# Designing an antibody against a DUF7662 domain

How does a binder recognize a surface on which nonpolar, acidic and basic groups lie side by side? Covering the nonpolar groups is favorable, but it can also strip water from neighboring charges and backbone atoms, which then need new partners. This is the problem posed by our site on a DUF7662 domain-containing protein from Alphaproteobacteria. All structures here are computed, and every verdict on binding comes from a prediction rather than a measurement.

Target sequence: MGKYDPLGGYLRRLKTDSVDLGFAEIERILGAMLPKSAQRPQWWANQIDPQGRHVQTRAWREAGYDAFPEAGAERVRFVRRQV

Starting antibody Fv: VH: EVQLVESGGGLVQPGGSLRLSCAASGFTFSKPPMNWVRQAPGKGLEWVGEIGLDGGEETTHYAESVKGRFTISRDDSKNSLYLQMNSLKTEDTAVYYCARARKFWDNDKWLSYGFAPWGQGTTVTVSS VL: DIVMTQTPLSLSVTPGQPASISCKSSQSLLSPNGLTLLNWVLQKPGQSPQRLIYEVSNRSSGVPDRFSGSGSGTDFTLKISRVEAEDVGVYYCMQGLSLPTFGQGTKLEIK

Modelled complex:
């Protein structure tokens, strides 16, 4: 059970194509604090690392979403990819 | 609730200067990108400039029509945005709005989903 | 600069009837990762502007569902399914791919 799996579960249950989540809301979903590096937009990158080094990215990417952190805010917009 | 309130507008002669202020409230602290947009009487919206962050460094950008004459600054401790306008011209006559840009990171750059919220505006009249 | 062109510039509509506003950009507003940076702004008489729609079709908070946006690439449309008196004002499209530029505005009036 990966640390970020609860976020993926949350996103899979959504009925909408997008959602905005604050860091506090994400931490409640995870049951754990986000790392300090989550303050950097690059931490939310949507590129799946072939080496498996970015486990958080897999949580939303495998749920069918991309993450878009907002400038100057502790908030992320998740948008469903079109198939 | 997030609110923006502009002040400092007034009547000024061509060649004069004014300093506009924009007070922000209801923000959790983070350095959101802030913008000035103006609207001349009976005209459409014209972007004036932006102050934001790029790689942790404060950045400013200006429309060509004001570059070299206008300076945007901010004081995060006072939650305030400023527009210093020098060498004013009659074509600078407008209502000036401050606005928060809603920017989102898309892999390697910031992209804009517009401005929300907007302030109420402050009027600058430049005439002789 | 990306030039934004709106048509019509003025629109007079009988209450209860639909309205449609076109916006064309001088270049594609599609980002490399599939986001389209076209936004709509409404300025009601005597009021400051307010964001209406962002990223083509997403309604801002409090915007009625009679407003819808569509389009891709360079061609975009704002539709009001049933115009009401409170919808009067000037509608602007705006691009967010680079330094912001606005369309000329479309003034909506009630007949």
């Amino acid at each position: 059970m990966g640390k970020y799996d609860p976020l993926g579960g949350y996103l899979r249950r959504l009925k909408t194509d997008s959602v905005d989540l604050g860091f506090a809301e994400i931490e409640r979903i995870l049951g754990a604090m986000l790392p300090k590096s989550a303050q950097r937009p690059q931490w939310w990158a949507n590129q799946i690392d072939p080496q498996g080094r970015h486990v958080q990215t897999r949580a939303w990417r495998e749920a069918g979403y991309d993450a878009f952190p907002e400038a100057g805010a502790e908030r992320v917009r998740f948008v469903r990819r079109q198939v | 609730e997030v609110q923006l309130v502009e002040s400092g507008g007034g009547l000024v002669q061509p060649g004069g200067s004014l300093r506009l202020s924009c007070a922000a409230s209801g923000f959790t602290f983070s350095k959101p990108p802030m913008n000035w947009v103006r609207q001349a009487p009976g005209k459409g919206l014209e972007w004036v400039g932006e102050i934001g962050l790029d790689g942790g460094e404060e950045t400013t950008h200006y429309a060509e029509s004001v570059k070299g004459r206008f300076t945007i600054s901010r004081d995060d401790s006072k939650n305030s945005l400023y527009l210093q306008m020098n060498s004013l011209k009659t074509e600078d006559t407008a209502v000036y709005y401050c606005a928060r840009a809603r920017k989102f990171w898309d892999n390697d750059k910031w992209l804009s989903y517009g401005f929300a919220p907007w302030g109420q505006g402050t009027t600058v009249t430049v005439s002789s | 600069d990306i030039v934004m062109t709106q048509t019509p510039l003025s629109l007079s509509v009988t209450p209860g009837q639909p309205a449609s506003i076109s916006c064309k950009s001088s270049q594609s507003l599609l980002s490399p990762n599939g986001l389209t940076l076209l936004n709509w702004v409404l300025q009601k008489p005597g009021q400051s502007p307010q964001r209406l729609i962002y990223e083509v079709s997403n309604r801002s908070s409090g915007v009625p569902d009679r407003f819808s946006g569509s389009g891709s690439g360079t061609d975009f449309t704002l539709k009001i399914s049933r115009v009401e008196a409170e919808d009067v004002g000037v509608y602007y499209c705006m691009q967010g791919l680079s330094l912001p530029t606005f369309g000329q505005g479309t003034k909506l009036e009630i007949k």

Binder residues carry the prefix H: for the heavy chain or L: for the light chain, and target residues have no prefix. Numbering runs sequentially along each chain and follows no antibody scheme. Each mutant is made from the best design so far and replaces it only if predicted to bind better.

## E to W at position L:55

With E to W at position L:55, predicted binding holds steady. In CDR-L2, L:E55 forms a salt bridge with the target's R77, whereas tryptophan finds no lasting contact. The tie suggests that this charge pair contributes little net energy, perhaps because water solvates both partners well. The glutamate stays.

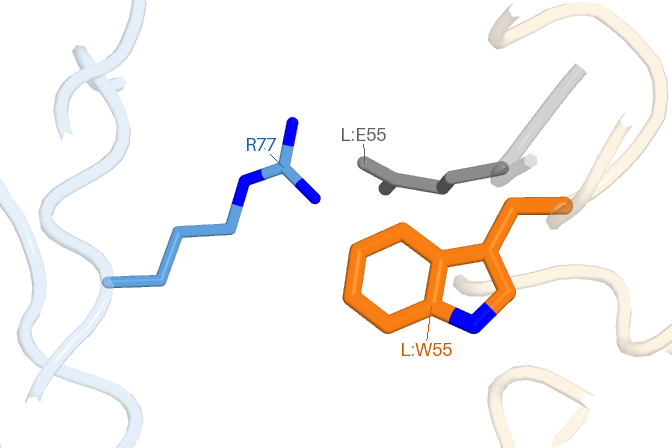
E to W at position L:55 beside R77, with the old side chain in gray, the new one in orange and the target in blue. In every panel, a dashed line is a polar contact in that particular model; the text counts only contacts that most of the models share.

## K to H at position H:103

The mutant with K to H at position H:103 is predicted to bind more loosely than the best design so far. H:K103, in CDR-H3, makes a backbone-to-backbone hydrogen bond with A71. Histidine has the same backbone groups, yet the mutant cannot be placed reliably on the target. The side chain may therefore matter indirectly, through its charge or its effect on loop shape.

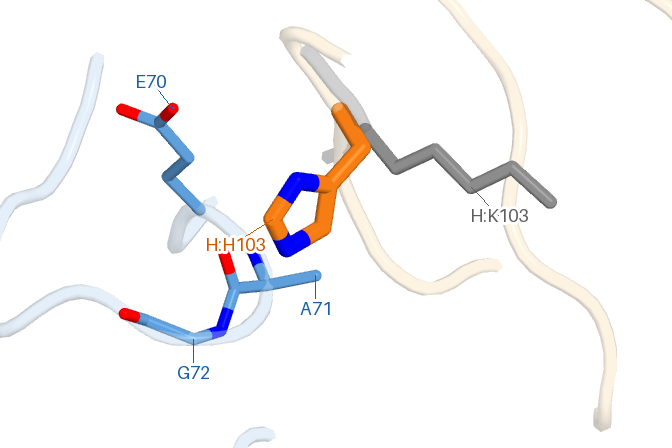
K to H at position H:103, overlaid on the earlier pose, with target residues E70, A71 and G72.

## K to D at position H:103

Against the best design so far, K to D at position H:103 is expected to lose on binding. Aspartate shortens the side chain and reverses its charge near the acidic E70, and the model no longer settles on a binding arrangement. Repulsion alone would not explain the histidine result, so the simpler inference is that both replacements lack something lysine supplies. H:K103 stays.

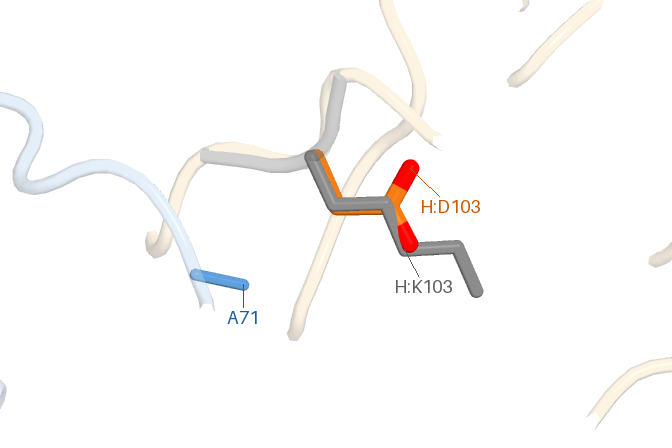
K to D at position H:103, with target residue A71.

## R to Y at position H:102

Predicted binding goes down with R to Y at position H:102. This CDR-H3 arginine forms a salt bridge with E70 while lying close to the positive R75. Tyrosine removes both the attraction and the possible repulsion, and its own contacts are uncertain. The attraction appears to count for more, and arginine is retained.

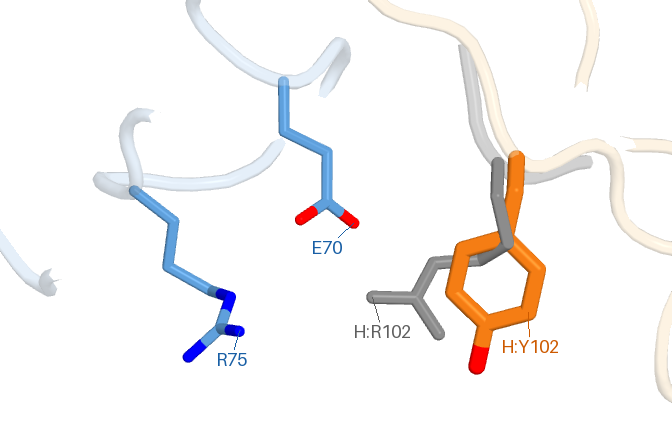
R to Y at position H:102, with target residues E70 and R75.

## N to S at position L:58

With N to S at position L:58, modelled binding weakens. L:N58 in CDR-L2 only grazes R77, and the mutant with the shorter serine has no dependable placement. So slight a contact does not explain the loss. Asparagine stays.

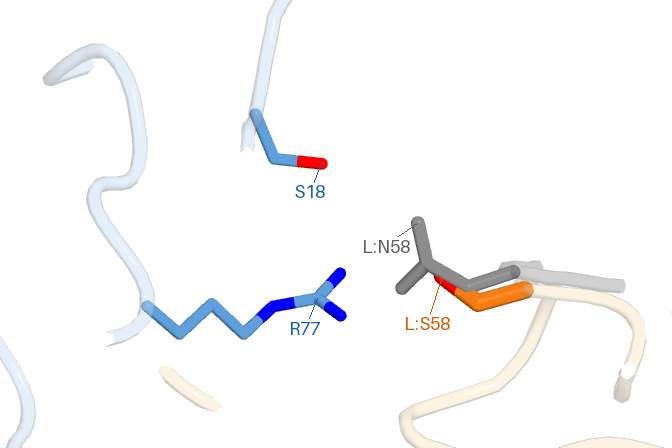
N to S at position L:58, with target residues S18 and R77.

## W to E at position H:105

Changing W to E at position H:105 gives a binder predicted to be far looser. In CDR-H3, H:W105 rests against P41 and Q42 of a target helix and P69 of a strand, and its backbone hydrogen-bonds to that of P69. Proline rings make good partners for a flat aromatic face. Glutamate offers a charge in place of that face, which plausibly explains why no convincing complex emerges.

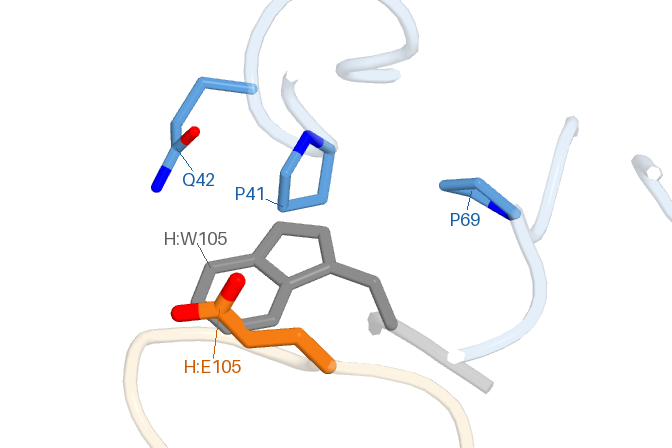
W to E at position H:105, overlaid on the earlier pose, with target residues P41, Q42 and P69.

## K to N at position H:31

Against the best design so far, K to N at position H:31 loses heavily on predicted binding. H:K31, in CDR-H1, makes only glancing contact with G72, yet with asparagine the antibody's placement becomes uncertain. Losing a positive charge may matter, but the contacts do not account for so large an effect.

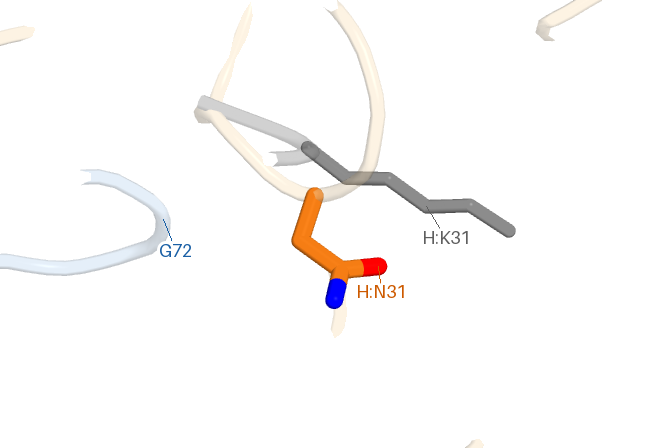
K to N at position H:31, with target residue G72.

## Y to W at position L:54

Computed binding falls with Y to W at position L:54. This framework tyrosine just brushes R77, and the mutant yields no trustworthy view of the new contacts. The larger ring system may fit poorly here, although that is conjecture. The starting antibody remains the best design so far.

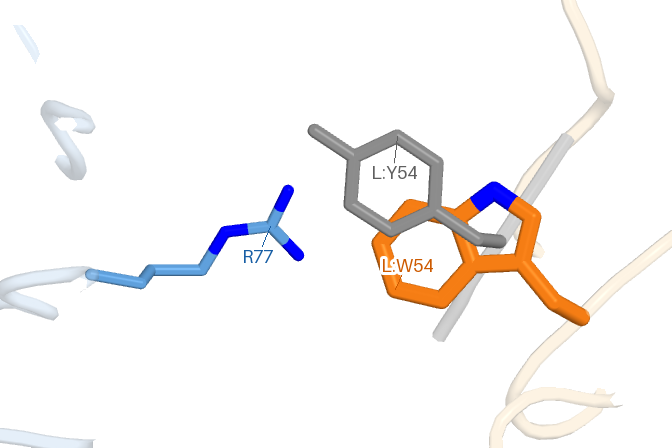
Y to W at position L:54, with target residue R77.

## D to G at position H:108

With D to G at position H:108, predicted binding improves. Neither residue keeps a contact with the target, so the cause is presumably indirect. Glycine removes a negative charge and allows backbone angles that other residues resist, either of which might help CDR-H3 present its contact residues. H:G108 is carried forward.

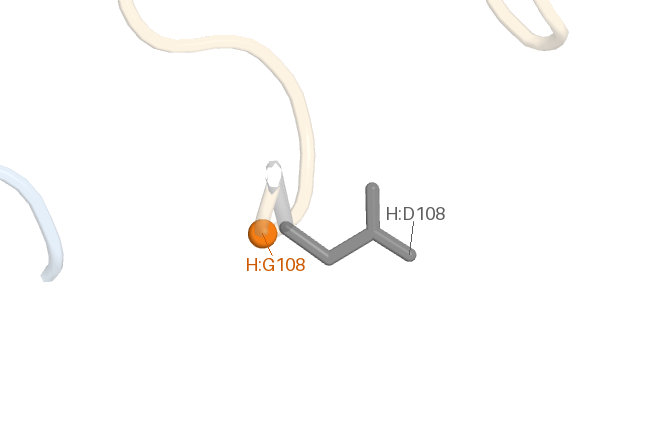
D to G at position H:108, with no target residue near enough to draw.

## W to M at position H:110

The mutant with W to M at position H:110 is expected to bind much more weakly. H:W110 in CDR-H3 lies against P41, E70 and A71, sharing P41 with H:W105. With methionine, the complex is poorly defined. Since methionine is also nonpolar, the site seems to need the breadth and rigidity of the indole ring. Tryptophan stays.

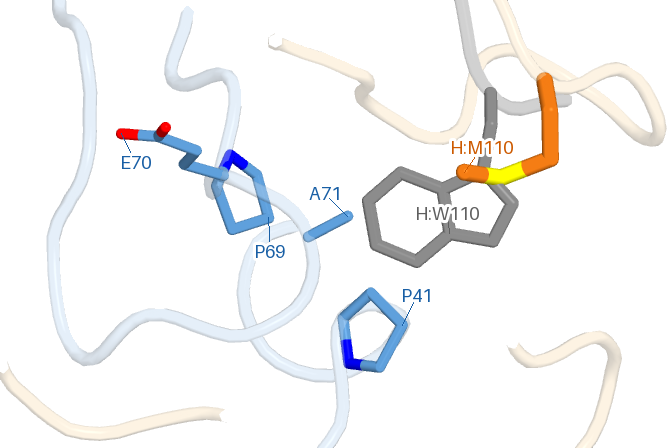
W to M at position H:110, overlaid on the earlier pose, with target residues P41, P69, E70 and A71.

## W to I at position H:105

Against the best design so far, W to I at position H:105 is predicted to lose by a wide margin. Tryptophan's contacts with P41, Q42 and P69 give way to an unresolved arrangement. Isoleucine is hydrophobic and uncharged, so the earlier loss with glutamate is probably about more than charge.

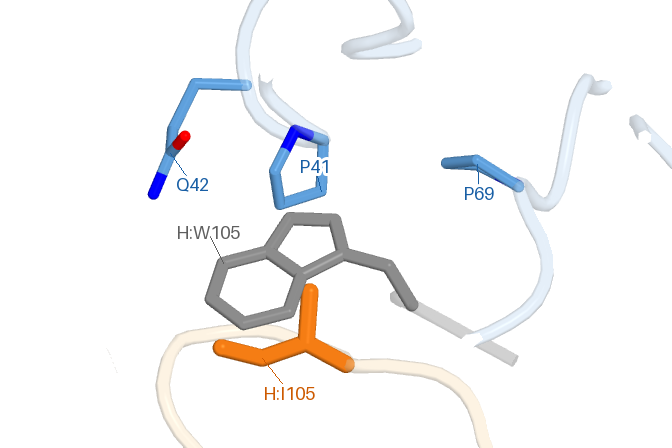
W to I at position H:105, overlaid on the earlier pose, with target residues P41, Q42 and P69.

## Y to S at position H:113

Predicted binding goes up with Y to S at position H:113. The CDR-H3 tyrosine leans against R77, whereas serine scarcely reaches it. Aromatic rings often pair well with arginine, but this one may crowd its neighbors or restrict the loop. A visible contact is not necessarily a helpful one. H:S113 joins H:G108 in the best design so far.

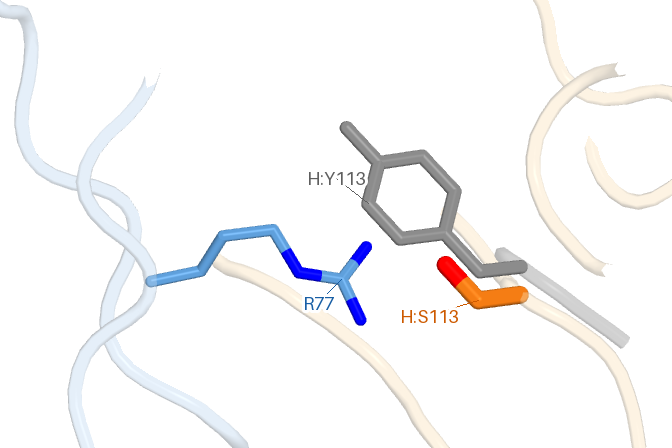
Y to S at position H:113, with target residue R77.

## W to V at position H:105

With W to V at position H:105, computed binding weakens sharply, and the antibody again lacks a reliable placement. Valine is small and branches close to the backbone. Like glutamate and isoleucine, it probably cannot cover the span from P41 and Q42 to P69 as tryptophan does. H:W105 stays.

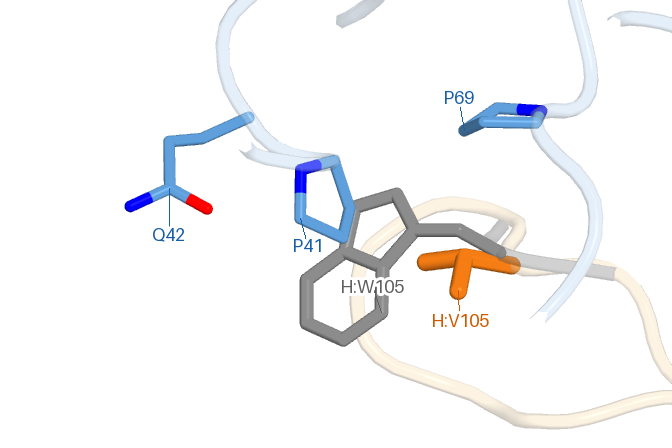
W to V at position H:105, with target residues P41, Q42 and P69.

## S to T at position H:30

Changing S to T at position H:30 leaves predicted binding on par with the best design so far. H:S30 in CDR-H1 hydrogen-bonds to the backbone of G72 and sits against G72 and A73. Threonine keeps a hydroxyl but holds none of these contacts, which suggests that they are dispensable. Serine is retained.

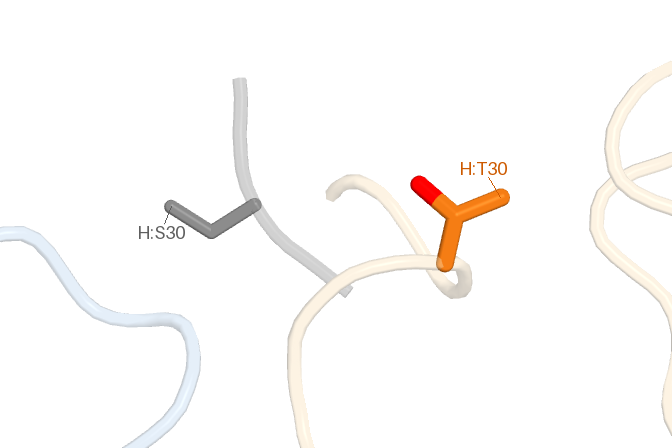
S to T at position H:30, with the old binder overlaid on the new pose and no target residue near enough to draw.

## G to L at position H:52

Against the best design so far, G to L at position H:52 wins by a large margin on predicted binding. Neither residue at this CDR-H2 position holds a contact with the target, but the interface shifts elsewhere. H:R102 gains a salt bridge with D20 and comes near the positive R77. Meanwhile H:R100 loses its salt bridge with E70, H:S30 its packing against G72, and L:Y54 its packing against R77.

Leucine adds bulk and limits backbone freedom, so it may brace the neighboring loops in a better arrangement. Which of these shifts matters most is unclear. H:L52 is carried forward.

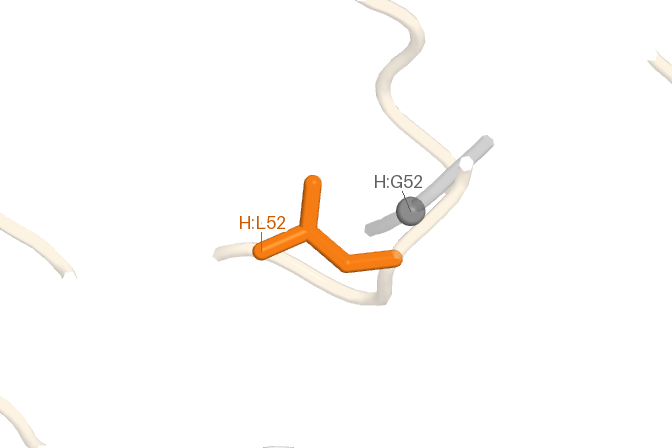
G to L at position H:52, with no target residue near enough to draw.

## S to D at position H:113

Modelled binding stays put with S to D at position H:113. Aspartate turns serine's marginal contact with R77 into a salt bridge, while H:W110 loses its packing against E70. That loss, or the cost of desolvating the charges, may cancel the new attraction. Serine stays.

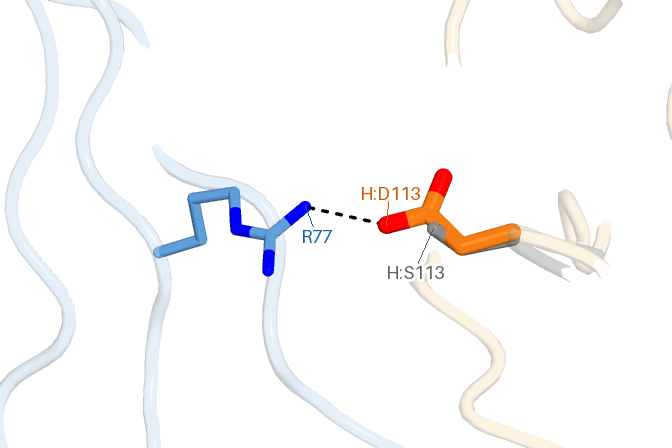
S to D at position H:113, with target residue R77.

## D to T at position H:106

With D to T at position H:106, predicted binding weakens. Both side chains at this CDR-H3 position lie against F68, but in the mutant L:L35 of CDR-L1 loses its own contact with that ring. Branched threonine may disturb the way the two chains close around F68. Aspartate is kept.

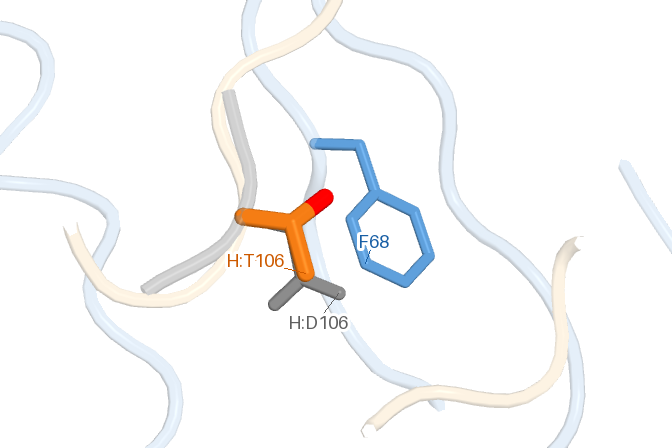
D to T at position H:106, with target residue F68.

## E to P at position L:55

The mutant with E to P at position L:55 is predicted to be a looser binder. Proline makes no stable target contact, so the salt bridge with R77 disappears, and H:S30 also loses its hydrogen bond to G72. Tryptophan gives up the same bridge without penalty, although in an earlier design. Proline's constraint on the CDR-L2 backbone is thus a plausible cause, and glutamate stays.

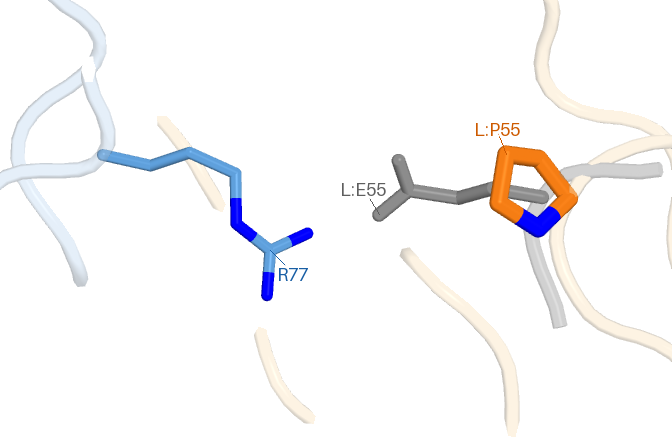
E to P at position L:55, with target residue R77.

## The resulting design and what the target wants

The best design overall combines D to G at position H:108, Y to S at position H:113 and G to L at position H:52. It is predicted to bind far better than the starting antibody, and its interface is modelled with confidence.

Final sequence: VH: EVQLVESGGGLVQPGGSLRLSCAASGFTFSKPPMNWVRQAPGKGLEWVGEILLDGGEETTHYAESVKGRFTISRDDSKNSLYLQMNSLKTEDTAVYYCARARKFWDNGKWLSSGFAPWGQGTTVTVSS VL: DIVMTQTPLSLSVTPGQPASISCKSSQSLLSPNGLTLLNWVLQKPGQSPQRLIYEVSNRSSGVPDRFSGSGSGTDFTLKISRVEAEDVGVYYCMQGLSLPTFGQGTKLEIK

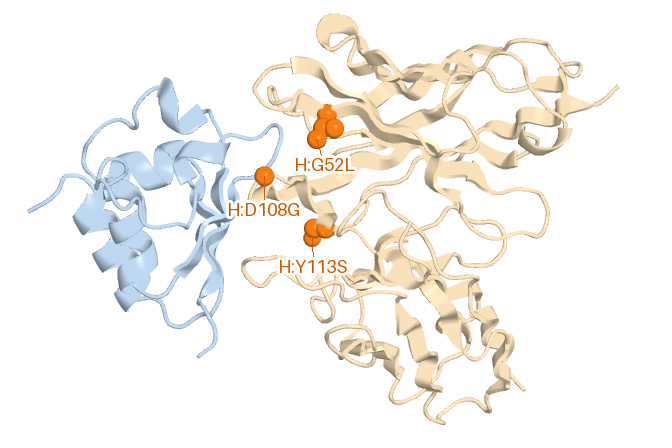
The whole final complex, with the target in pale blue, the binder in pale orange and side chains that differ from the start as orange spheres.

The predictions favor an interface carried by CDR-H3, with tryptophans at H:105 and H:110 covering the surface from P41 and Q42 to P69, E70 and A71. Backbone hydrogen bonds join H:W105 to P69, H:K103 to A71 and H:K31 to G72. Arginine suits H:102, where it pairs with D20 and E70, and lysine is preferred at H:31 and H:103 over the alternatives tried. H:F104, H:D106, L:N33 and L:L35 surround F68, with aspartate favored over threonine at H:106.

The predicted gains come from residues with little or no target contact: leucine at H:52, glycine at H:108 and a small polar side chain at H:113. Salt bridges to R77 appear to earn little by themselves. The predictions argue against shrinking either tryptophan, replacing the basic residues at H:31, H:102 and H:103, or placing proline at L:55. They also favor keeping L:Y54 and L:N58, where even conservative mutations carry a cost.